# Reading a minibinder interface with the AbiEi antitoxin

The target is AbiEi, a bacterial transcriptional regulator and the antitoxin of a type IV toxin–antitoxin system. The site of interest combines an exposed strand edge, loops rich in aromatic residues and neighboring helices.

Target sequence: MKRQQLIQKLEILGKDVFSIKDLKKLFPEETHLKIPVKRMLDAGVLIQITRGIYTLKREKLDIEKVATQLYYPSYISFESALSKYGIINQGLYGLTLATTRHTKKMTFADVECEYSKLQEALFFGFDLINGTYLAQPEKAFLDQIYLMTLGKRIGNTSEWYLSDLDKEKLAEYLPFYNASVRKKVSELGF

Starting minibinder, 93 residues: HEDLSKYTTEELWKKYYRAFNGIVWLNKDEEDVERLIRYAKELKKRSGGSKELQEALQEFIDLLKIVINIKATEEDKNKIQRAHYKIAKAKLR

Modelled complex:
Amino acid sequence: MKRQQLIQKLEILGKDVFSIKDLKKLFPEETHLKIPVKRMLDAGVLIQITRGIYTLKREKLDIEKVATQLYYPSYISFESALSKYGIINQGLYGLTLATTRHTKKMTFADVECEYSKLQEALFFGFDLINGTYLAQPEKAFLDQIYLMTLGKRIGNTSEWYLSDLDKEKLAEYLPFYNASVRKKVSELGF
Amino acid sequence: HEDLSKYTTEELWKKYYRAFNGIVWLNKDEEDVERLIRYAKELKKRSGGSKELQEALQEFIDLLKIVINIKATEEDKNKIQRAHYKIAKAKLR
Repeated sequence: MKRQQLIQKLEILGKDVFSIKDLKKLFPEETHLKIPVKRMLDAGVLIQITRGIYTLKREKLDIEKVATQLYYPSYISFESALSKYGIINQGLYGLTLATTRHTKKMTFADVECEYSKLQEALFFGFDLINGTYLAQPEKAFLDQIYLMTLGKRIGNTSEWYLSDLDKEKLAEYLPFYNASVRKKVSELGF
Repeated sequence: HEDLSKYTTEELWKKYYRAFNGIVWLNKDEEDVERLIRYAKELKKRSGGSKELQEALQEFIDLLKIVINIKATEEDKNKIQRAHYKIAKAKLR
């Protein structure tokens, strides 16, 4: 396995994080992948994010791309998505994501990534843009309300900037959520 | 080939979701795409009481057949997950 071959194959696949299993798929005839991986780590070509998980060293680590690939399936939602859209008026030092897997917290490059479980039926309403999976504004809003109704997240909806939310898209997504979400959204004027 | 007739419909939906997530978040593998197509076809066969679900599953199958042997773009992956949303919506009914 040579550095340039790895870079080319990763760019073609659009993968930012990978494991030894991923490398075995990319280089099926390589018998001793640990040797070139260690060489690339020592040379600063690769960075080890956590045990058995690597990324290419770049000018700046794109934590949003890394986070959605590291614990998949996942997409950015909740406070991180709400902040990105200007729905809440506060910067966050962590990253918040939805997943169908178990709720989990991971810290990478001093950024806490919090993955909160949503059931399969709620796992929609996101887009892949420039290697990042991000909830649509309406979906991030509904995901947040949902976990708030379950006591798993907090928020003060009176401080939120909701005027740009698409009412038709909200109406389309709302039937997937429970009665408490529908009631709260109705109280907010939707 | 895996014998799908031994699975309940609920078990088959779980296998469908696992295979779908592997394709959308991971690099697609021809074998993985073929497996997802087989699950979707069997689920379509079992959806005889829902025309909306049958149509959503057929659209999903047709899209996967287009991408099975080519590099999927971000637009292709978005189309795949939007087709999956139509399936989820049809199941909600």

At the start, the binder's fourth helix runs along target residues Phe124 to Gly131 and reaches target Pro175 and Phe176. Its first helix and the following loop sit near target Tyr72, Pro73, Glu120 and Tyr133.

All structures and outcomes here are computed, so each verdict reflects the scoring of a predicted interface rather than an experiment. Each candidate is made from the best design so far, called the working design, and compared with it.

## L92Q

What happens when binder Leu92, at the end of the fourth helix, becomes glutamine?

Prediction: The candidate scores below the working design. Leucine rests against target Pro175 and Phe176, whereas glutamine only grazes Ala121 and Phe176. A polar amide is probably a poor cover for those nonpolar rings.

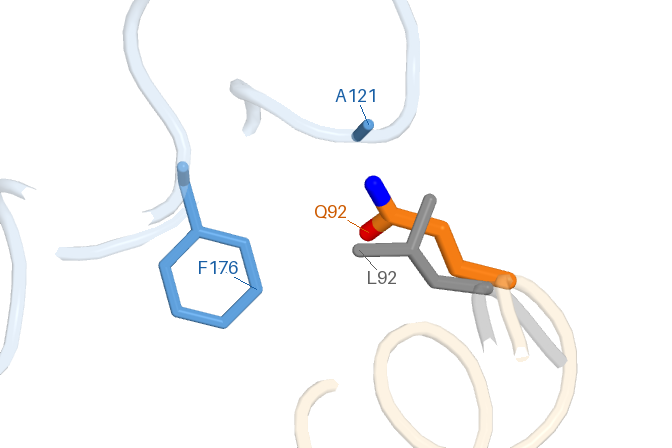
L92Q near target Ala121 and Phe176, with the old binder laid onto the new pose, the old side chain gray, the new one orange and target residues blue. In every panel, a dashed line is a polar contact in that particular model; the discussion ignores those that don't recur across predictions.

## E74I

How does the design fare with isoleucine replacing Glu74, near the other end of that helix?

Prediction: It scores far below the working design. Glutamate lies against target Leu128 and Asn130 and hydrogen-bonds to the backbone of Asn130 and Gly131. Isoleucine keeps only the Leu128 contact, and binder Gln81 also loses its bond to the target backbone. A hydrocarbon side chain cannot hydrogen-bond to this loop, which likely explains the drop.

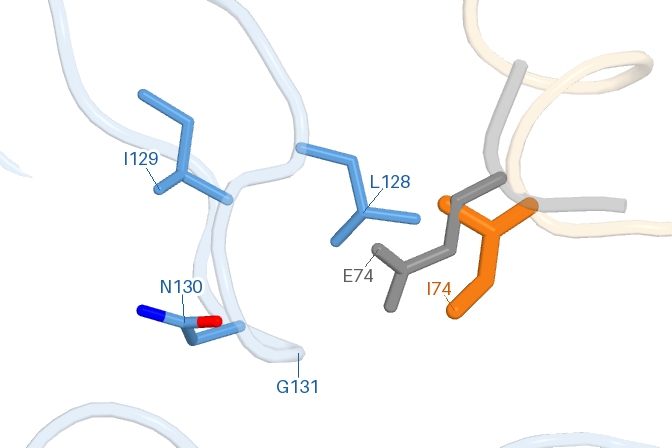
E74I beside target Leu128, Ile129, Asn130 and Gly131.

## Y17N, K77R and K89V

What follows from combining Y17N in the first helix with K77R and K89V in the fourth?

Prediction: Together they score far below the working design. Beforehand, binder Tyr17 touches target Glu120, binder Lys77 touches target Leu128, and binder Lys89 meets target Phe176 while forming a salt bridge with Glu172. The candidate cannot be placed reliably on the target, so its contacts are unknown, and no single mutation can be blamed.

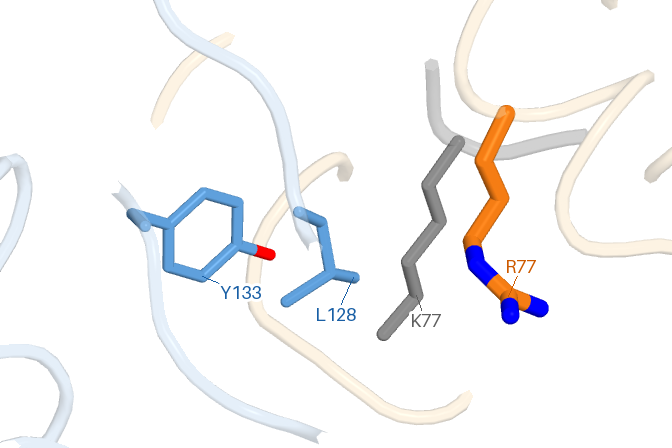
K77R near target Leu128 and Tyr133, with the candidate laid onto the earlier design's pose.

## L92R

Does arginine in place of binder Leu92 make a difference?

Prediction: The two designs score about level, and leucine stays. Arginine preserves the contacts with target Pro175 and Phe176. Its long hydrocarbon stem can plausibly do leucine's job despite the charged tip.

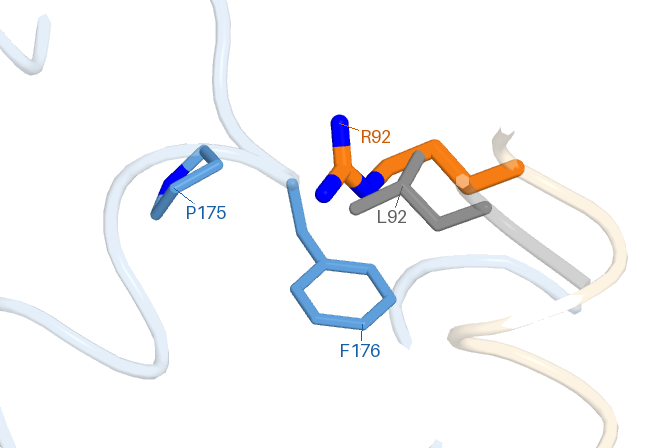
L92R beside target Pro175 and Phe176.

## L92A

And what if Leu92 becomes alanine?

Prediction: Alanine scores below the working design. Its methyl group makes no lasting contact with the target. Taken with glutamine and arginine, this suggests that the position needs enough nonpolar reach to cover target Pro175 and Phe176.

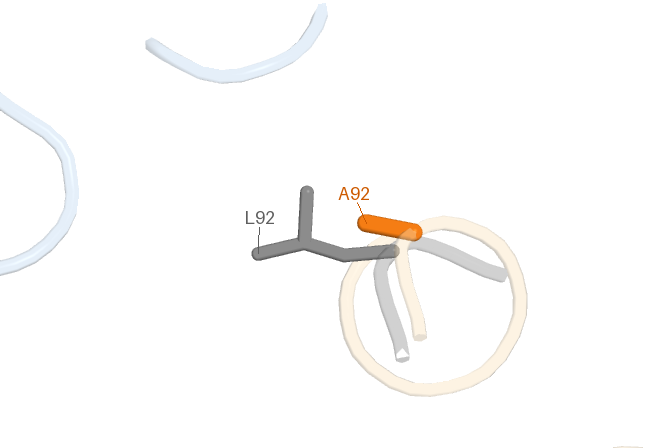
L92A with the old binder laid onto the new pose and no target residue close enough to draw.

## N78V

What does valine do in place of Asn78, in the binder's fourth helix?

Prediction: This mutation scores far below the working design. Asparagine nestles against target Leu128 and hydrogen-bonds to its backbone. The modelled placement of the valine candidate is too uncertain to read. Valine's side chain cannot make that bond, and its branched shape is less suited to helices, so either effect may contribute.

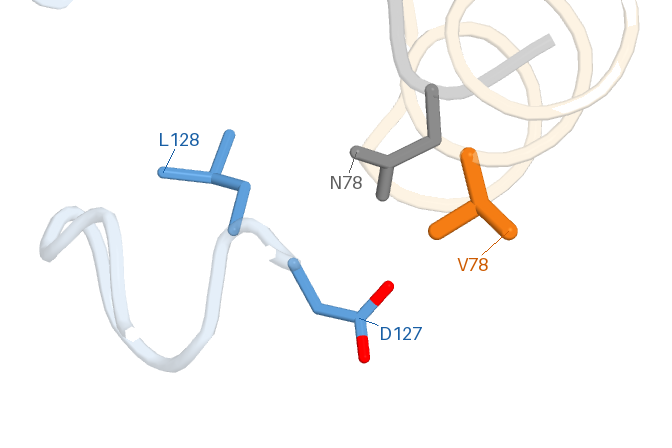
N78V with target Asp127 and Leu128.

## N27K

How does the binder respond when Asn27, in the loop after its first helix, becomes lysine?

Prediction: It scores about the same, so asparagine is retained. Asparagine only brushes target Leu13, while lysine lies along Ile12 and Leu13 and hydrogen-bonds to the Ile12 backbone. The added contacts bring no evident benefit.

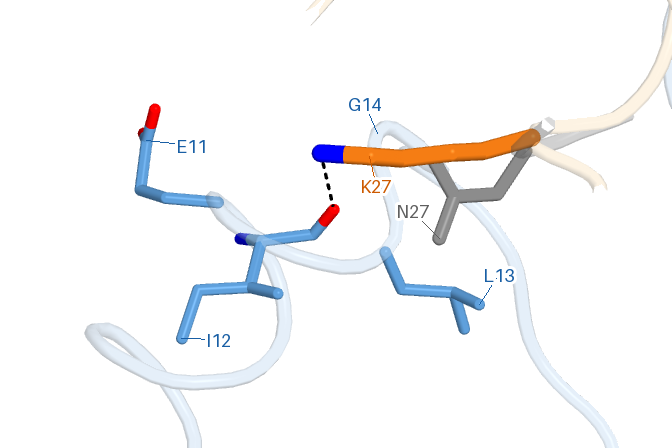
N27K near target Glu11, Ile12, Leu13 and Gly14.

## Y85F

What comes of changing Tyr85 in the fourth helix to phenylalanine, removing its hydroxyl?

Prediction: The candidate scores above the working design and takes its place. The ring still sits among target Phe124, Glu172, Tyr173 and Phe176, without the hydrogen bond to Glu172. Binder Ala88 gains contact with target Phe176, while binder Gln81 loses its bond to the backbone of target Phe126. Perhaps the helix settles better without the hydroxyl, though the contacts do not establish why.

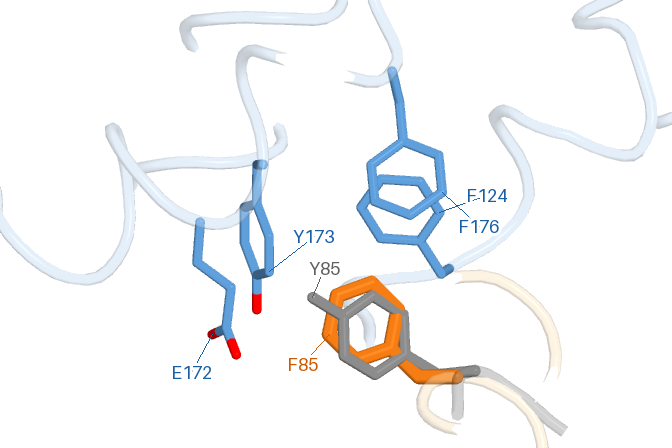
Y85F among target Phe124, Glu172, Tyr173 and Phe176.

## E74R

What is the effect of reversing the charge of binder Glu74 with arginine?

Prediction: The reversal scores far below the working design. Arginine still touches target Leu128, but loses the backbone bonds to Asn130 and Gly131 and brings positive charge near target Lys65. Repulsion may add to the cost, although the missing bonds are what this candidate shares with E74I.

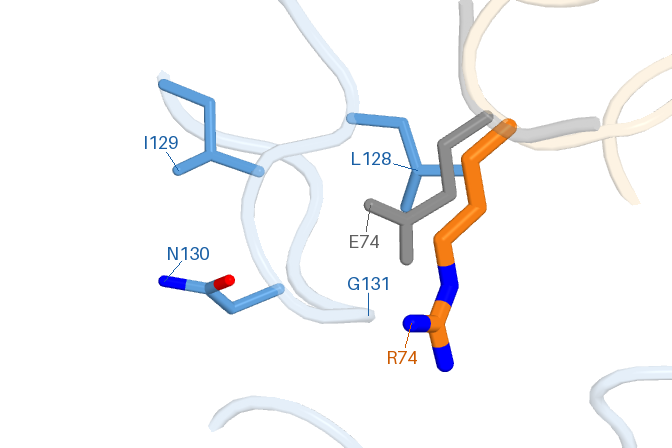
E74R beside target Leu128, Ile129, Asn130 and Gly131.

## N21D

Does it matter if Asn21, in the binder's first helix, becomes aspartate?

Prediction: Aspartate scores roughly level with asparagine and is not adopted. Both lean on target Pro73, a contact that seems indifferent to the added charge.

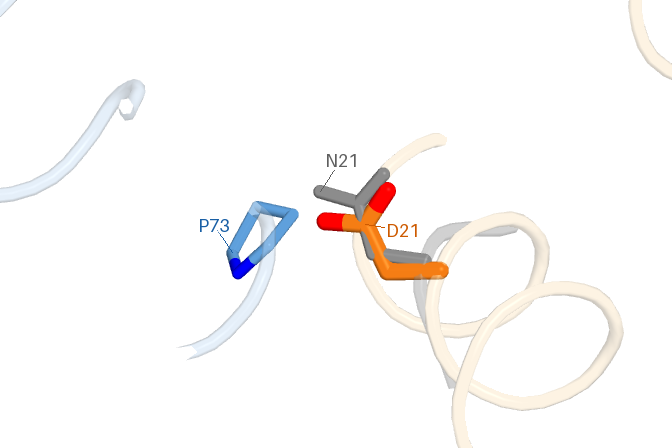
N21D next to target Pro73.

## V24R

How does arginine fare in place of Val24 in the binder's loop?

Prediction: Scoring above the working design, this candidate is carried forward. Valine touches target Tyr133 and hydrogen-bonds to it through the binder backbone. Arginine instead lies against target Tyr72 and bonds to the backbone of Gln69.

Its neighbors rearrange too. Binder Asn21 leaves target Pro73 to touch Phe123 and hydrogen-bond with Glu120, and binder Trp25 loses contact with target Tyr72 and Pro73. The gain may come from arginine's reach, this wider shift, or both.

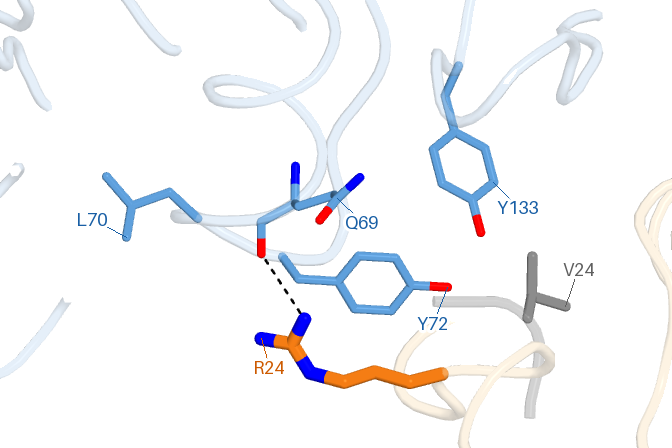
V24R with target Gln69, Leu70, Tyr72 and Tyr133.

## L26K

What if Leu26, in the same loop, becomes lysine?

Prediction: The candidate scores on a par with the working design, which stays unchanged. Leucine at this stage touches target Leu128. Lysine instead meets target Gly14 and forms a salt bridge with Asp16, but also approaches Lys65. Attraction and repulsion may roughly cancel.

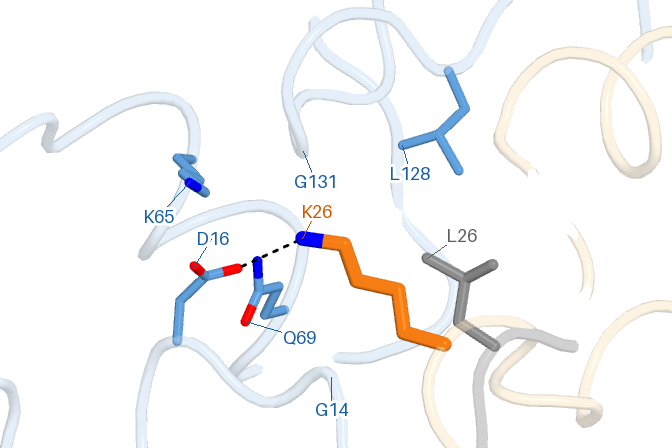
L26K with target residues including Gly14, Asp16, Lys65 and Leu128.

## N21W, E74Q and A88M

Where does a candidate land with N21W in the first helix plus E74Q and A88M in the fourth?

Prediction: It scores below the working design. Binder Trp21 touches target Phe123 and Phe126 but gives up asparagine's bonds to Glu120. Binder Gln74 keeps the backbone bonds to target Asn130 and Gly131, though without glutamate's charge or its Ile129 contact. Binder Met88 reaches target Ala121 as well as Phe176. Weaker polar interactions could be responsible, but the mutations' effects cannot be separated.

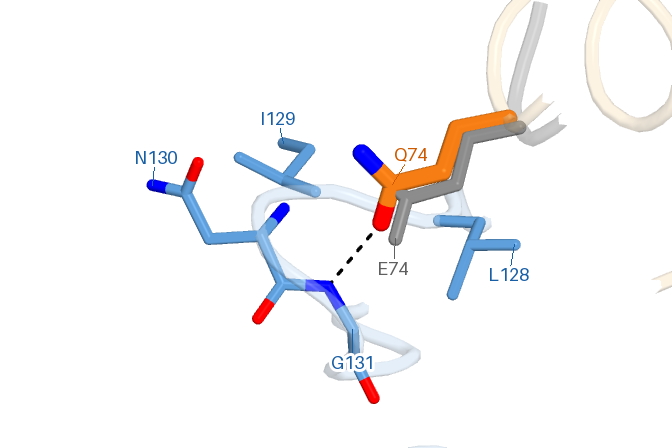
E74Q beside target Leu128, Ile129, Asn130 and Gly131.

## G22V, Q81V and A88F

What about G22V in the first helix together with Q81V and A88F in the fourth?

Prediction: This set scores far below the working design. Binder Gly22 skims target Tyr72, whereas valine there finds no stable partner. Binder Val81 keeps glutamine's contact with target Phe126. Binder Phe88 only grazes target Glu120, Phe123 and Phe176, where alanine sat against Phe176. Binder Asn21 also loses its hold on target Glu120 and Phe123. Added bulk may shift the helices, but no one mutation is isolated.

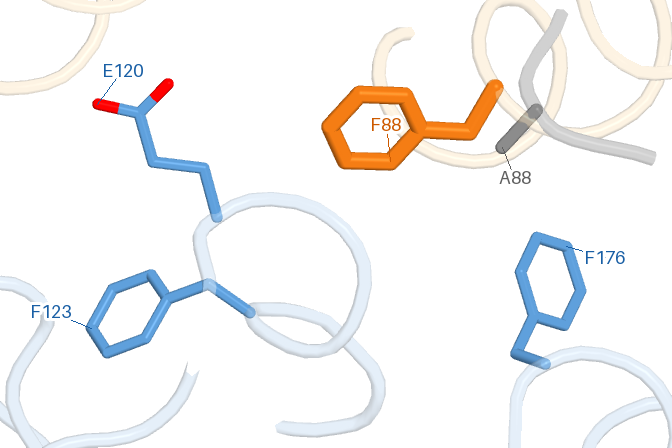
A88F near target Glu120, Phe123 and Phe176.

## N21R

How does arginine compare with asparagine at binder position 21?

Prediction: They score about equally, and Asn21 remains. Asparagine hydrogen-bonds to target Glu120 and touches Phe123. Arginine forms a salt bridge with Glu120, bonds to the Phe123 backbone and reaches Pro73. As with N27K, a richer set of contacts need not mean a better design.

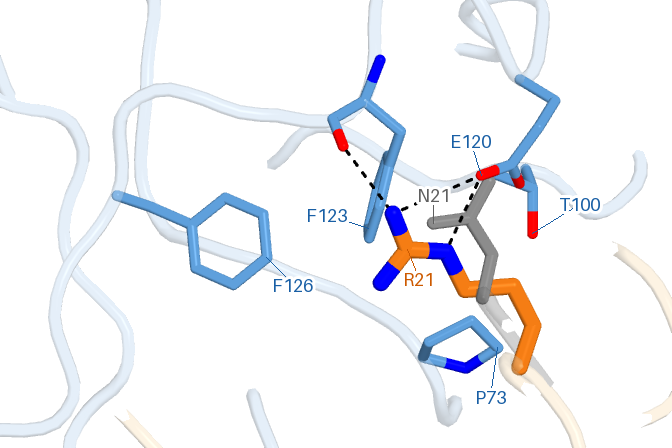
N21R among target Pro73, Thr100, Glu120, Phe123 and Phe126.

## Q81W

What happens when tryptophan replaces Gln81, midway along the fourth helix?

Prediction: Tryptophan scores below the working design. It keeps the contact with target Phe126 and adds Phe123, but binder Asn21 loses its own contact with Phe123 and its bonds to target Glu120. The large ring may gain its place at a neighbor's expense.

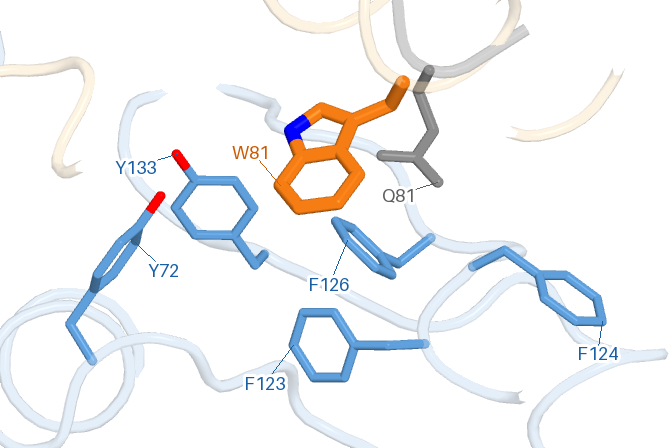
Q81W among target Tyr72, Phe123, Phe124, Phe126 and Tyr133.

## L26K, K77V and F85E

What results from L26K in the loop combined with K77V and F85E in the fourth helix?

Prediction: The combination scores above the working design and replaces it. Binder Lys26 keeps leucine's contact with target Leu128. Binder Val77 also touches Leu128, but lacks lysine's contact with target Tyr133. Binder Glu85 stays against target Phe124, gives up Glu172, Tyr173 and Phe176, and hydrogen-bonds to the backbone of Gly125.

L26K alone made little difference, which points toward the other mutations or their interplay. The new backbone bond is a plausible contributor, but is not tested separately.

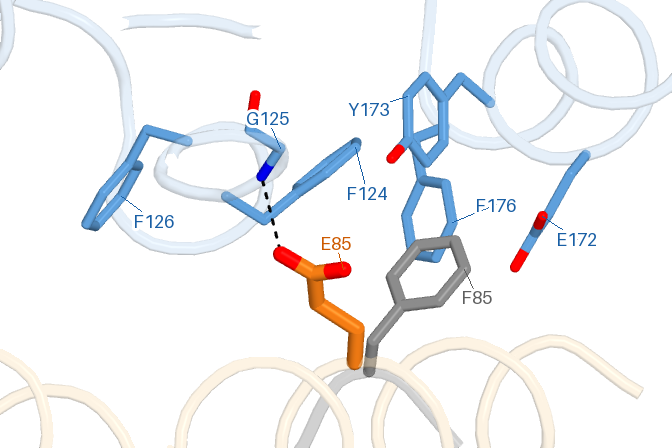
F85E with target Phe124, Gly125, Phe126, Glu172, Tyr173 and Phe176.

## The resulting design

The best design is the last candidate, which carries V24R, L26K, K77V and Y85E relative to the start. It scores far above the starting design, and its interface is predicted with confidence.

Final sequence: HEDLSKYTTEELWKKYYRAFNGIRWKNKDEEDVERLIRYAKELKKRSGGSKELQEALQEFIDLLKIVINIKATEEDVNKIQRAHEKIAKAKLR

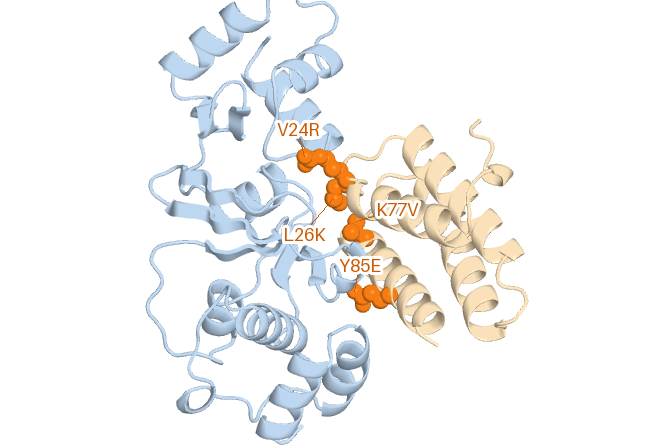
The whole final complex, with the target pale blue, the binder pale orange and side chains that differ from the start as orange spheres.

## What this target wants from a binder

The predictions favor a helix whose polar side chains hydrogen-bond to the target backbone from Gly125 to Gly131. Binder Glu74 and Asn78 have the clearest support. Binder Arg82 and Glu85 extend that pattern, with Arg82 also forming a salt bridge to target Asp127. Position 85 need not be aromatic: phenylalanine scores above tyrosine, yet the best design has glutamate there, alongside Val77 and Lys26.

At the edges, the predictions favor leucine or arginine at binder position 92 to cover target Pro175 and Phe176, and arginine at position 24 to reach target Gln69 and Tyr72. Binder positions 21, 26 and 27 tolerate the charged replacements tried singly, without benefiting from them.

They disfavor isoleucine or arginine at binder position 74, valine at 78, tryptophan at 81, and alanine or glutamine at 92. For stronger predicted binding, preserve the backbone bonds made by Glu74 and Asn78, and judge any added contact by what it displaces.